# Mutating a nanobody against a bacterial polymerase beta nucleotidyltransferase domain-containing protein

Target sequence: MKADEVISRVADLCREHGAKKVILYGSRAKGTAGERSDIDIAVSGGADFDELLEKVEELPTLYSVDLLNMDTCRNDLLMEDIKQYGREI

Starting nanobody (VHH), numbered sequentially along the chain: EVQLVESGGGVVQPGGSLRLSCAASGFTISKHMMYWYRQAAGIERELIASITPLGDTAYVDSVKGRFTISRDNSENTMYLQMNSLRAEDTGLYYCATRIWYYDRGELVWGQGTLVTVSS

Modelled complex:
């Protein structure tokens, strides 16, 4: 599975589990990612985050996927990075 | 405290085999996707194999058919069986998993075990 396909599958899982917004962030959103860079995805809008994590852990992939729950995130610098460079998907 | 410890690395001739182990402590691997990465000199670590909690696997093309990732949840241990080893397989091999805290995850690594394939 290529990176774009993994991103699409994770986005679908996010919406299926209640996410109202799904945002790609990090190096892939900034255009600085290498082929093997992590996939960084943020969600907001009341997702069932624990169940979403379980489903993402069941997706076989060659990419490490990091999910961020924006509803509970307390990292102001990260939230500003997402606001500036994040790409809704 | 979460820890991963790799073992089983060594020196082997081309065409040989090695079995790597990744012993986990501080958590149970049963609900975690587990990864093997390798790092050759002068390049970034490469994710080469993964295994889901249900046992589904993925491999990069360069190791597919030669390497087999497996897990033994009762021993809290993951393995990498490496067959038909080549010189380009030389490097440090790390196991890893993502530990989830509240709103995000953190990737945890072992210290690595060295595999040298030389004639």
């Amino acid at each position: 599975m290529k990176a774009d396909e993994v991103i699409s599958r994770v986005a679908d899982l996010c919406r299926e589990h209640g996410a109202k917004k799904v945002i790609l962030y990090g190096s892939r959103a900034k255009g600085t990612a290498g082929e093997r860079s992590d996939i960084d995805i943020a969600v907001s809008g009341g997702a069932d985050f624990d169940e979403l994590l379980e489903k993402v852990e069941e997706l076989p992939t060659l990419y490490s996927v990091d999910l961020l729950n924006m509803d509970t995130c307390r990292n102001d610098l990260l939230m500003e990075d997402i606001k500036q460079y994040g790409r809704e998907i | 405290e979460v820890q991963l410890v790799e073992s089983g690395g060594g020196v082997v001739q081309p065409g040989g085999s090695l079995r790597l182990s990744c012993a986990a402590s501080g958590f149970t691997i049963s609900k975690h996707m587990m990864y093997w990465y390798r790092q050759a000199a002068g390049i970034e670590r490469e994710l080469i194999a993964s295994i889901t909690p249900l046992g589904d696997t993925a491999y990069v093309d360069s190791v597919k058919g030669r390497f087999t990732i497996s897990r033994d949840n009762s021993e809290n241990t993951m393995y990498l069986q490496m067959n038909s080893l080549r010189a380009e397989d030389t490097g440090l091999y790390y196991c890893a998993t993502r530990i989830w805290y509240y709103d995000r995850g953190e990737l945890v690594w072992g210290q690595g075990t060295l595999v040298t394939v030389s004639s």

Every structure and change in binding here is predicted rather than measured.

## Asp103→Tyr + Arg104→Leu

Introduced into the starting nanobody, Asp103→Tyr + Arg104→Leu is a predicted setback for binding. In CDR3, Asp103 makes a backbone-to-backbone hydrogen bond with target Asn69 and rests against Thr72 and Cys73. The binder's Arg104 forms a salt bridge with target Asp66, which leucine cannot do. The candidate has no reliable pose, and neither mutation can be singled out. The start remains the working design.

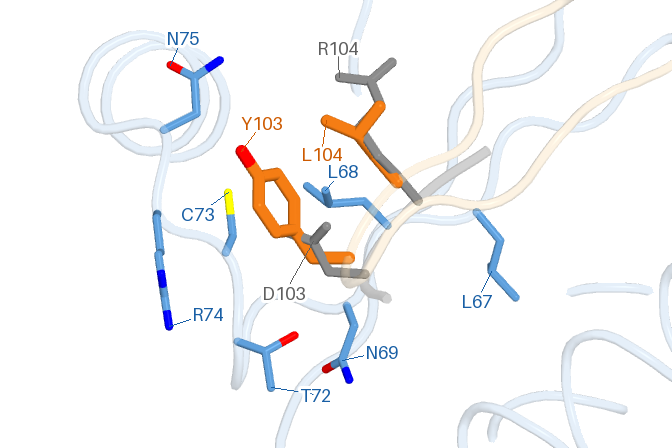
Asp103→Tyr + Arg104→Leu near target Leu68, Asn69 and Thr72, with old side chains gray, new ones orange and target residues blue. Throughout, dashed lines are the polar contacts of just the one model drawn; the text follows the consensus of the predictions, so the two can differ.

## Asp103→Ser

Between the working design and the Asp103→Ser candidate, the better predicted binder is the working design. Serine could in principle keep the backbone bond to target Asn69, so aspartate's charge or size may matter in this background. The pose is too uncertain to check.

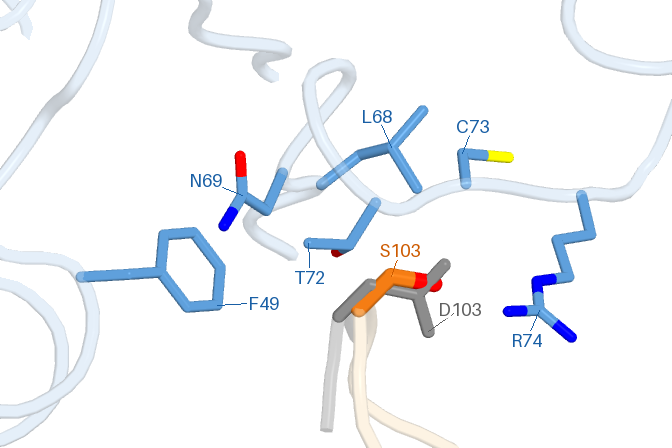
Asp103→Ser beside target Asn69, Thr72 and Cys73.

## Leu54→Val + Arg98→Gln

With Leu54→Val + Arg98→Gln, the nanobody is expected to bind far less avidly. Leu54 in CDR2 leans on target Glu58. Arg98 in CDR3 forms salt bridges with target Asp38 and Asp66 and hydrogen bonds with Ser64 and the Val65 backbone. Losing that positive charge is the likelier culprit, although the mutations come together and no dependable pose emerges.

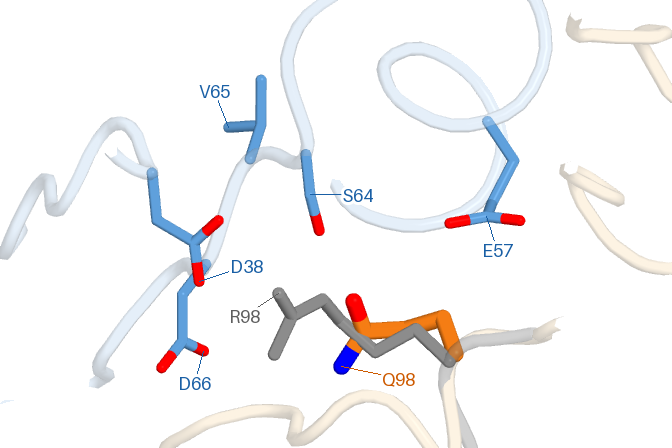
Arg98→Gln overlaid on the earlier pose, with target Asp38, Ser64, Val65 and Asp66.

## Ala58→Leu + Asp103→Leu

The Ala58→Leu + Asp103→Leu candidate is predicted to bind much less tightly than the working design. Ala58 in CDR2 sits against target Thr61 and Leu62, where leucine may be too large. The other new leucine puts a greasy group near target Asn69 and Thr72. Without a trustworthy pose, either explanation stays open.

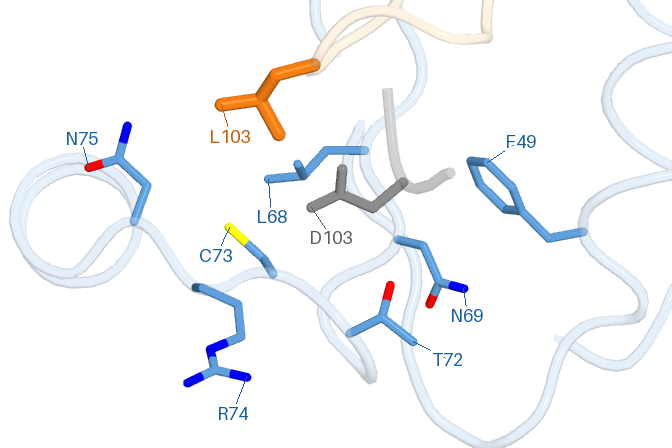
Asp103→Leu overlaid on the earlier pose, with target Asn69, Thr72 and Cys73.

## Tyr35→His

Relative to the working design, Tyr35→His gives a roughly equivalent predicted binder. Tyr35 in CDR1 only grazes target Tyr63 and Ser64, and histidine makes no lasting contact, so the tyrosine seems to contribute little. The mutation is not kept.

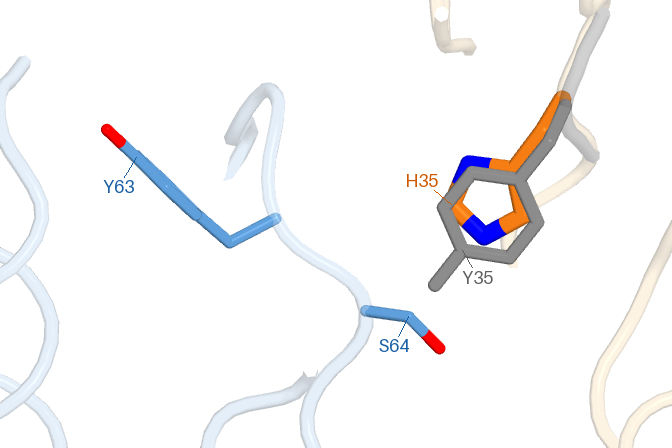
Tyr35→His near target Tyr63 and Ser64.

## Thr52→His

Thr52→His brings a large loss of predicted affinity. Thr52 in CDR2 nestles against target Glu58 and Pro60. An imidazole ring may not fit where the compact threonine does, though the candidate cannot be placed well enough to show a clash.

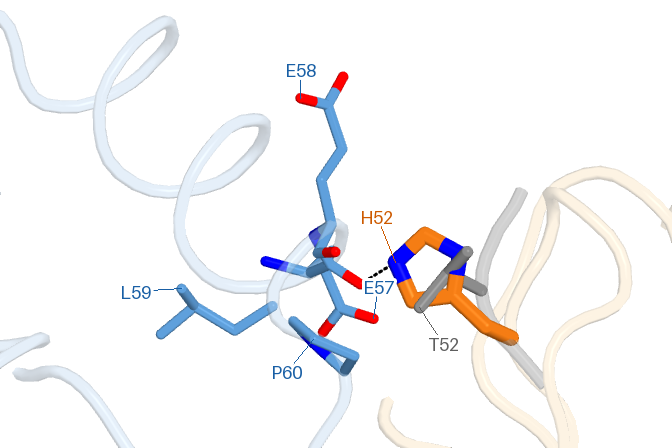
Thr52→His beside target Glu58 and Pro60.

## Leu54→Lys

Introducing Leu54→Lys improves predicted binding. Like leucine, lysine lies against target Glu58, but the position now also makes a backbone hydrogen bond to it. A positive charge plausibly suits this acidic stretch, although no salt bridge appears. This candidate becomes the working design.

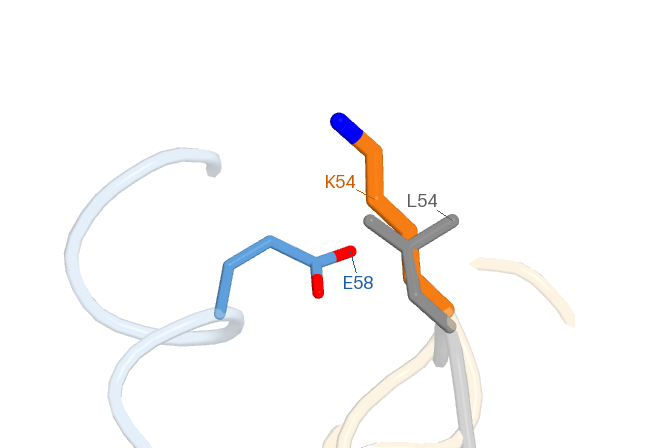
Leu54→Lys beside target Glu58.

## Met33→Lys

Of the working design and the Met33→Lys candidate, neither is clearly the better predicted binder. Met33 in CDR1 makes a backbone hydrogen bond to target Glu57 and fits against Glu57, Pro60 and Thr61. Lysine keeps that bond but trades the packing for hydrogen bonds to target Thr61 and the Leu59 backbone. The exchange apparently evens out, and Met33 stays.

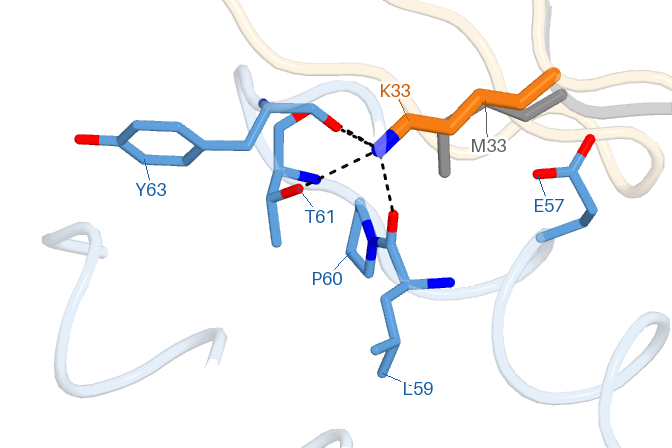
Met33→Lys among target Glu57, Leu59, Pro60 and Thr61.

## Arg98→Leu + Asp103→Leu

With Arg98→Leu + Asp103→Leu, modelled binding is far weaker. Leucine cannot reproduce Arg98's salt bridges to target Asp38 and Asp66. Asp103, which here also hydrogen-bonds to the backbone of target Arg74, loses its polar side chain too. Both losses could contribute, and no convincing pose remains.

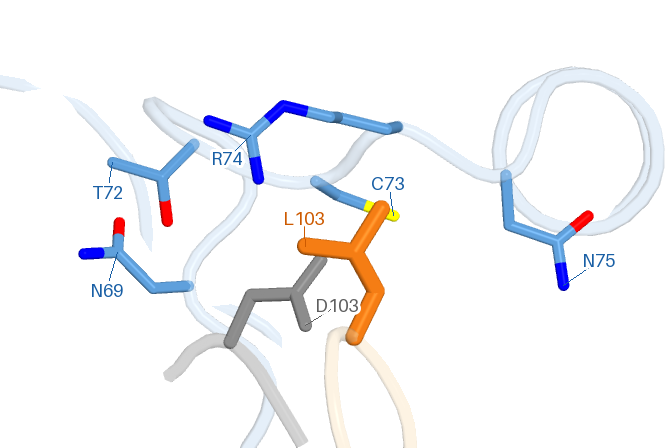
Asp103→Leu overlaid on the earlier pose, with target Asn69, Thr72 and Arg74.

## Thr52→Glu + Pro53→Leu

The Thr52→Glu + Pro53→Leu candidate is expected to bind far less tightly than the working design. Thr52 now hydrogen-bonds to target Glu58, and its neighbor Pro53 presses against target Glu57 and Glu58. Glutamate may be repelled by these acids, while removing proline may loosen CDR2. The pose is too doubtful to separate these ideas.

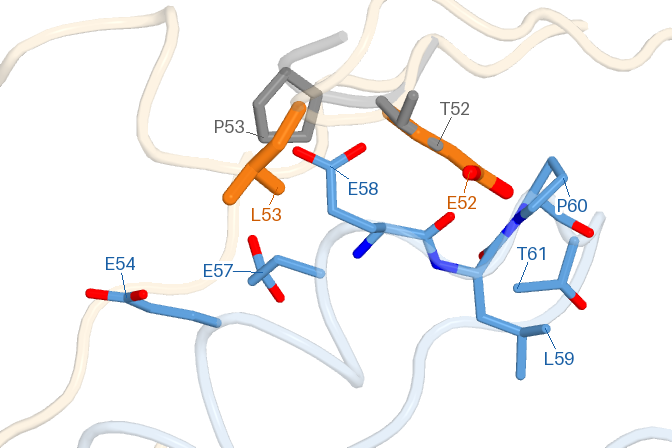
Thr52→Glu + Pro53→Leu overlaid on the earlier pose, with target Glu57, Glu58 and Pro60.

## Arg104→His

Compared with the working design, Arg104→His makes a better predicted binder. Arg104 no longer shows its starting salt bridge and only brushes target Asp66, Leu67 and Leu68. Histidine touches those and target Phe49 just as lightly, so the contacts do not explain the gain. His104 joins Lys54 in the working design.

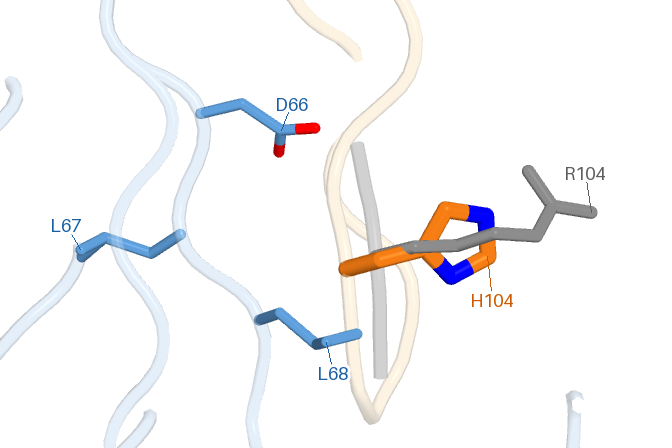
Arg104→His near target Asp66, Leu67 and Leu68.

## Lys54→Val + Tyr102→Glu

Lys54→Val + Tyr102→Glu causes a large drop in predicted affinity. Valine loses steady contact with target Glu58, and the binder's Thr52 and Pro53 also lose their respective hydrogen bond and packing there. In CDR3, Tyr102 rests on target Thr72, whereas glutamate only skims Thr72 and Phe49. Both loops lose contacts, so the blame cannot be assigned to one mutation.

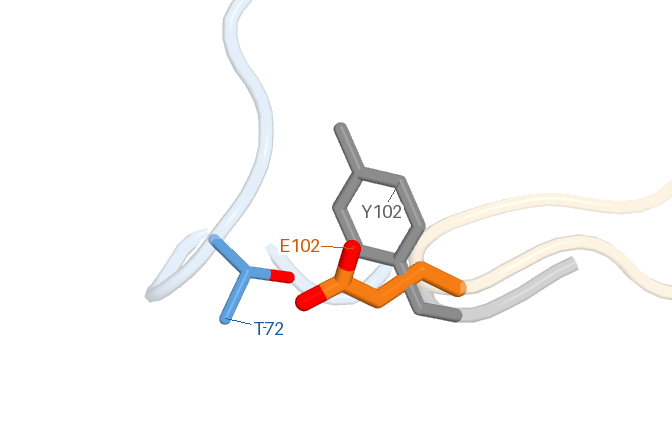
Tyr102→Glu beside target Thr72.

## Thr52→Arg + Pro53→Arg

In this binder, Thr52→Arg + Pro53→Arg is a major predicted setback. Positive charge might seem welcome beside target Glu57 and Glu58, yet the candidate finds no reliable pose. Together with the earlier changes at these positions, this suggests that the close fit of threonine and proline matters more than charge.

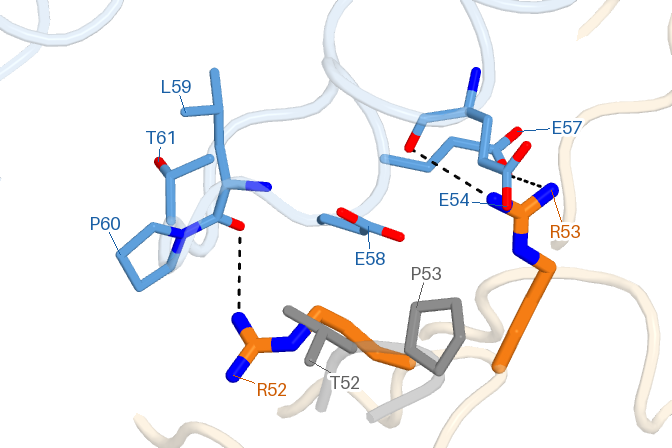
Thr52→Arg + Pro53→Arg near target Glu54, Glu57, Glu58 and Pro60.

## Lys54→Arg + Trp100→Tyr

Between the working design and Lys54→Arg + Trp100→Tyr, predicted binding is about even. Arginine keeps the backbone hydrogen bond to target Glu58. Trp100 in CDR3 lies across target Leu53, Glu57, Asp66 and Leu67 and hydrogen-bonds to Glu57. Tyrosine still covers the leucines and bonds instead to the backbone of target Leu67. Both swaps seem to preserve the useful chemistry, but neither is carried forward.

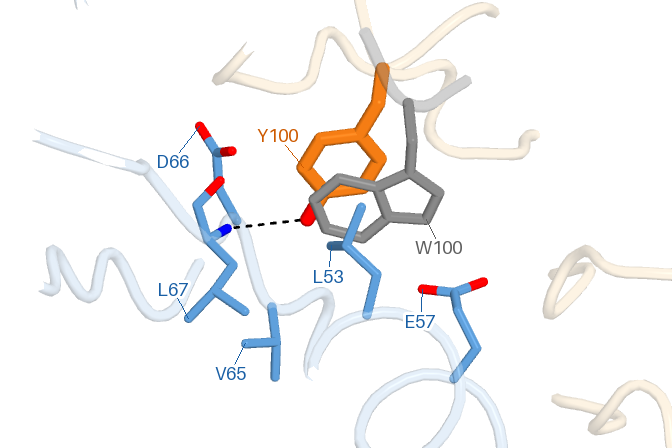
Trp100→Tyr against target Leu53, Glu57 and Leu67.

## Trp100→Asn + Asp103→Tyr

With Trp100→Asn + Asp103→Tyr, the nanobody is expected to bind less avidly. Asparagine holds none of tryptophan's contacts, and Tyr103 loses the backbone bond to target Asn69, merely grazing Leu68 and Thr72. The binder's Tyr102 also slips off target Thr72. His104 gains contact with target Leu78, apparently too little to compensate.

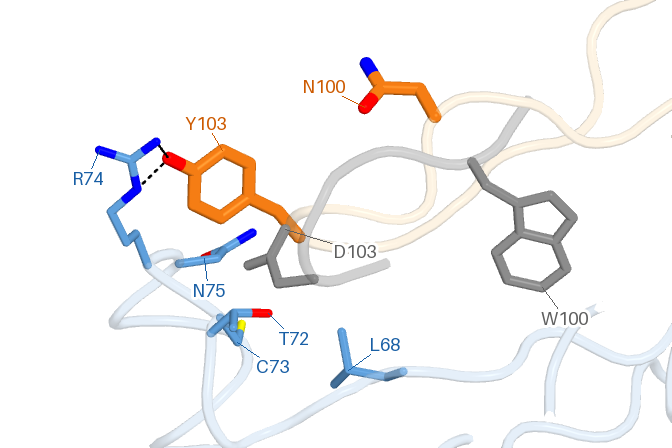
Trp100→Asn + Asp103→Tyr near target Leu68, Thr72 and Cys73, with the old binder overlaid on the new pose.

## Arg98→Ser

Taken alone, Arg98→Ser is predicted to bind far less tightly than the working design. Serine has neither the reach nor the charge to bridge target Asp38 and Asp66, and no credible pose results. This single mutation directly supports the importance of Arg98.

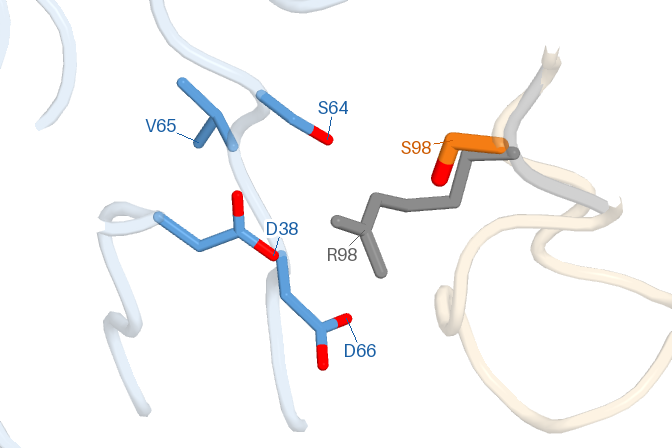
Arg98→Ser overlaid on the earlier pose, with target Asp38, Ser64, Val65 and Asp66.

## Tyr59→Phe + Arg98→Glu

Relative to the working design, Tyr59→Phe + Arg98→Glu makes a much poorer predicted binder. Tyr59 in CDR2 has only glancing contact with target Leu62, whereas Glu98 would face target Asp38 and Asp66 with a like charge. The pose is unresolved, but the charge reversal is the more plausible cause.

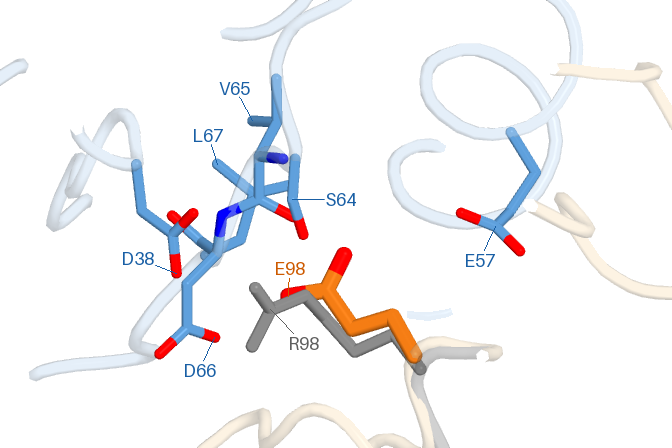
Arg98→Glu overlaid on the earlier pose, with target Asp38, Ser64 and Asp66.

## Tyr35→Thr + Asp103→Ser

Tyr35→Thr + Asp103→Ser yields a gain in predicted affinity and becomes the working design. Threonine gives up the contact Tyr35 has with target Ser64. Serine keeps the backbone bond to target Asn69 and the contact with Thr72, but not that with Cys73. These contacts do not explain the gain. Asp103→Ser alone scores worse in the starting nanobody, so its effect may depend on Thr35, Lys54 or His104.

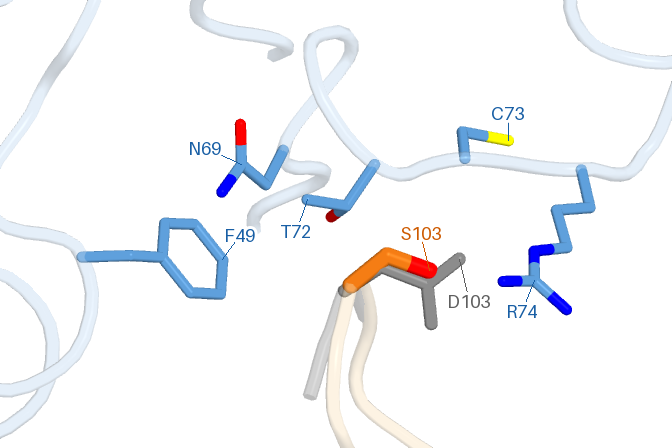
Asp103→Ser near target Asn69, Thr72 and Cys73.

## The resulting design

The best design overall carries Tyr35→Thr + Leu54→Lys + Asp103→Ser + Arg104→His. It is predicted to bind far better than the start, with a confidently modelled interface.

Final sequence: EVQLVESGGGVVQPGGSLRLSCAASGFTISKHMMTWYRQAAGIERELIASITPKGDTAYVDSVKGRFTISRDNSENTMYLQMNSLRAEDTGLYYCATRIWYYSHGELVWGQGTLVTVSS

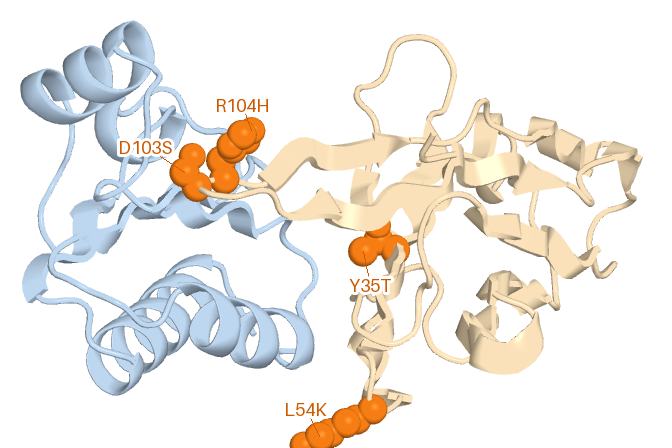
The final complex, with the target pale blue, the binder pale orange and side chains that differ from the start as orange spheres.

## What this target wants from a binder

In CDR3, the predictions favor arginine at 98, paired with target Asp66 and hydrogen-bonded to Ser64 and Val65. They also favor an aromatic at 100 over target Leu53 and Leu67: tryptophan, or tyrosine as tried alongside Arg54. Keep Tyr102 against target Thr72, and a small polar residue at 103 whose backbone can meet target Asn69. At 104, histidine is preferred to arginine.

In CDR2, the predictions favor compact Thr52 and Pro53 against the target's Glu57 to Pro60 stretch, with a long basic side chain at 54. In CDR1, methionine and lysine serve about equally at 33, position 35 needs no aromatic ring, and Lys31 forms a salt bridge with target Glu54 in the final model. The binder's Leu47, Ala58 and Val60 provide a nonpolar surface for target Leu62.

The clearest things to avoid are replacing Arg98 and enlarging Thr52. Leucine or tyrosine at 103, leucine at 58, valine at 54, asparagine at 100, glutamate at 102 and replacements for Pro53 also accompany weaker predicted binding, but only as parts of paired mutations, so those warnings are less certain.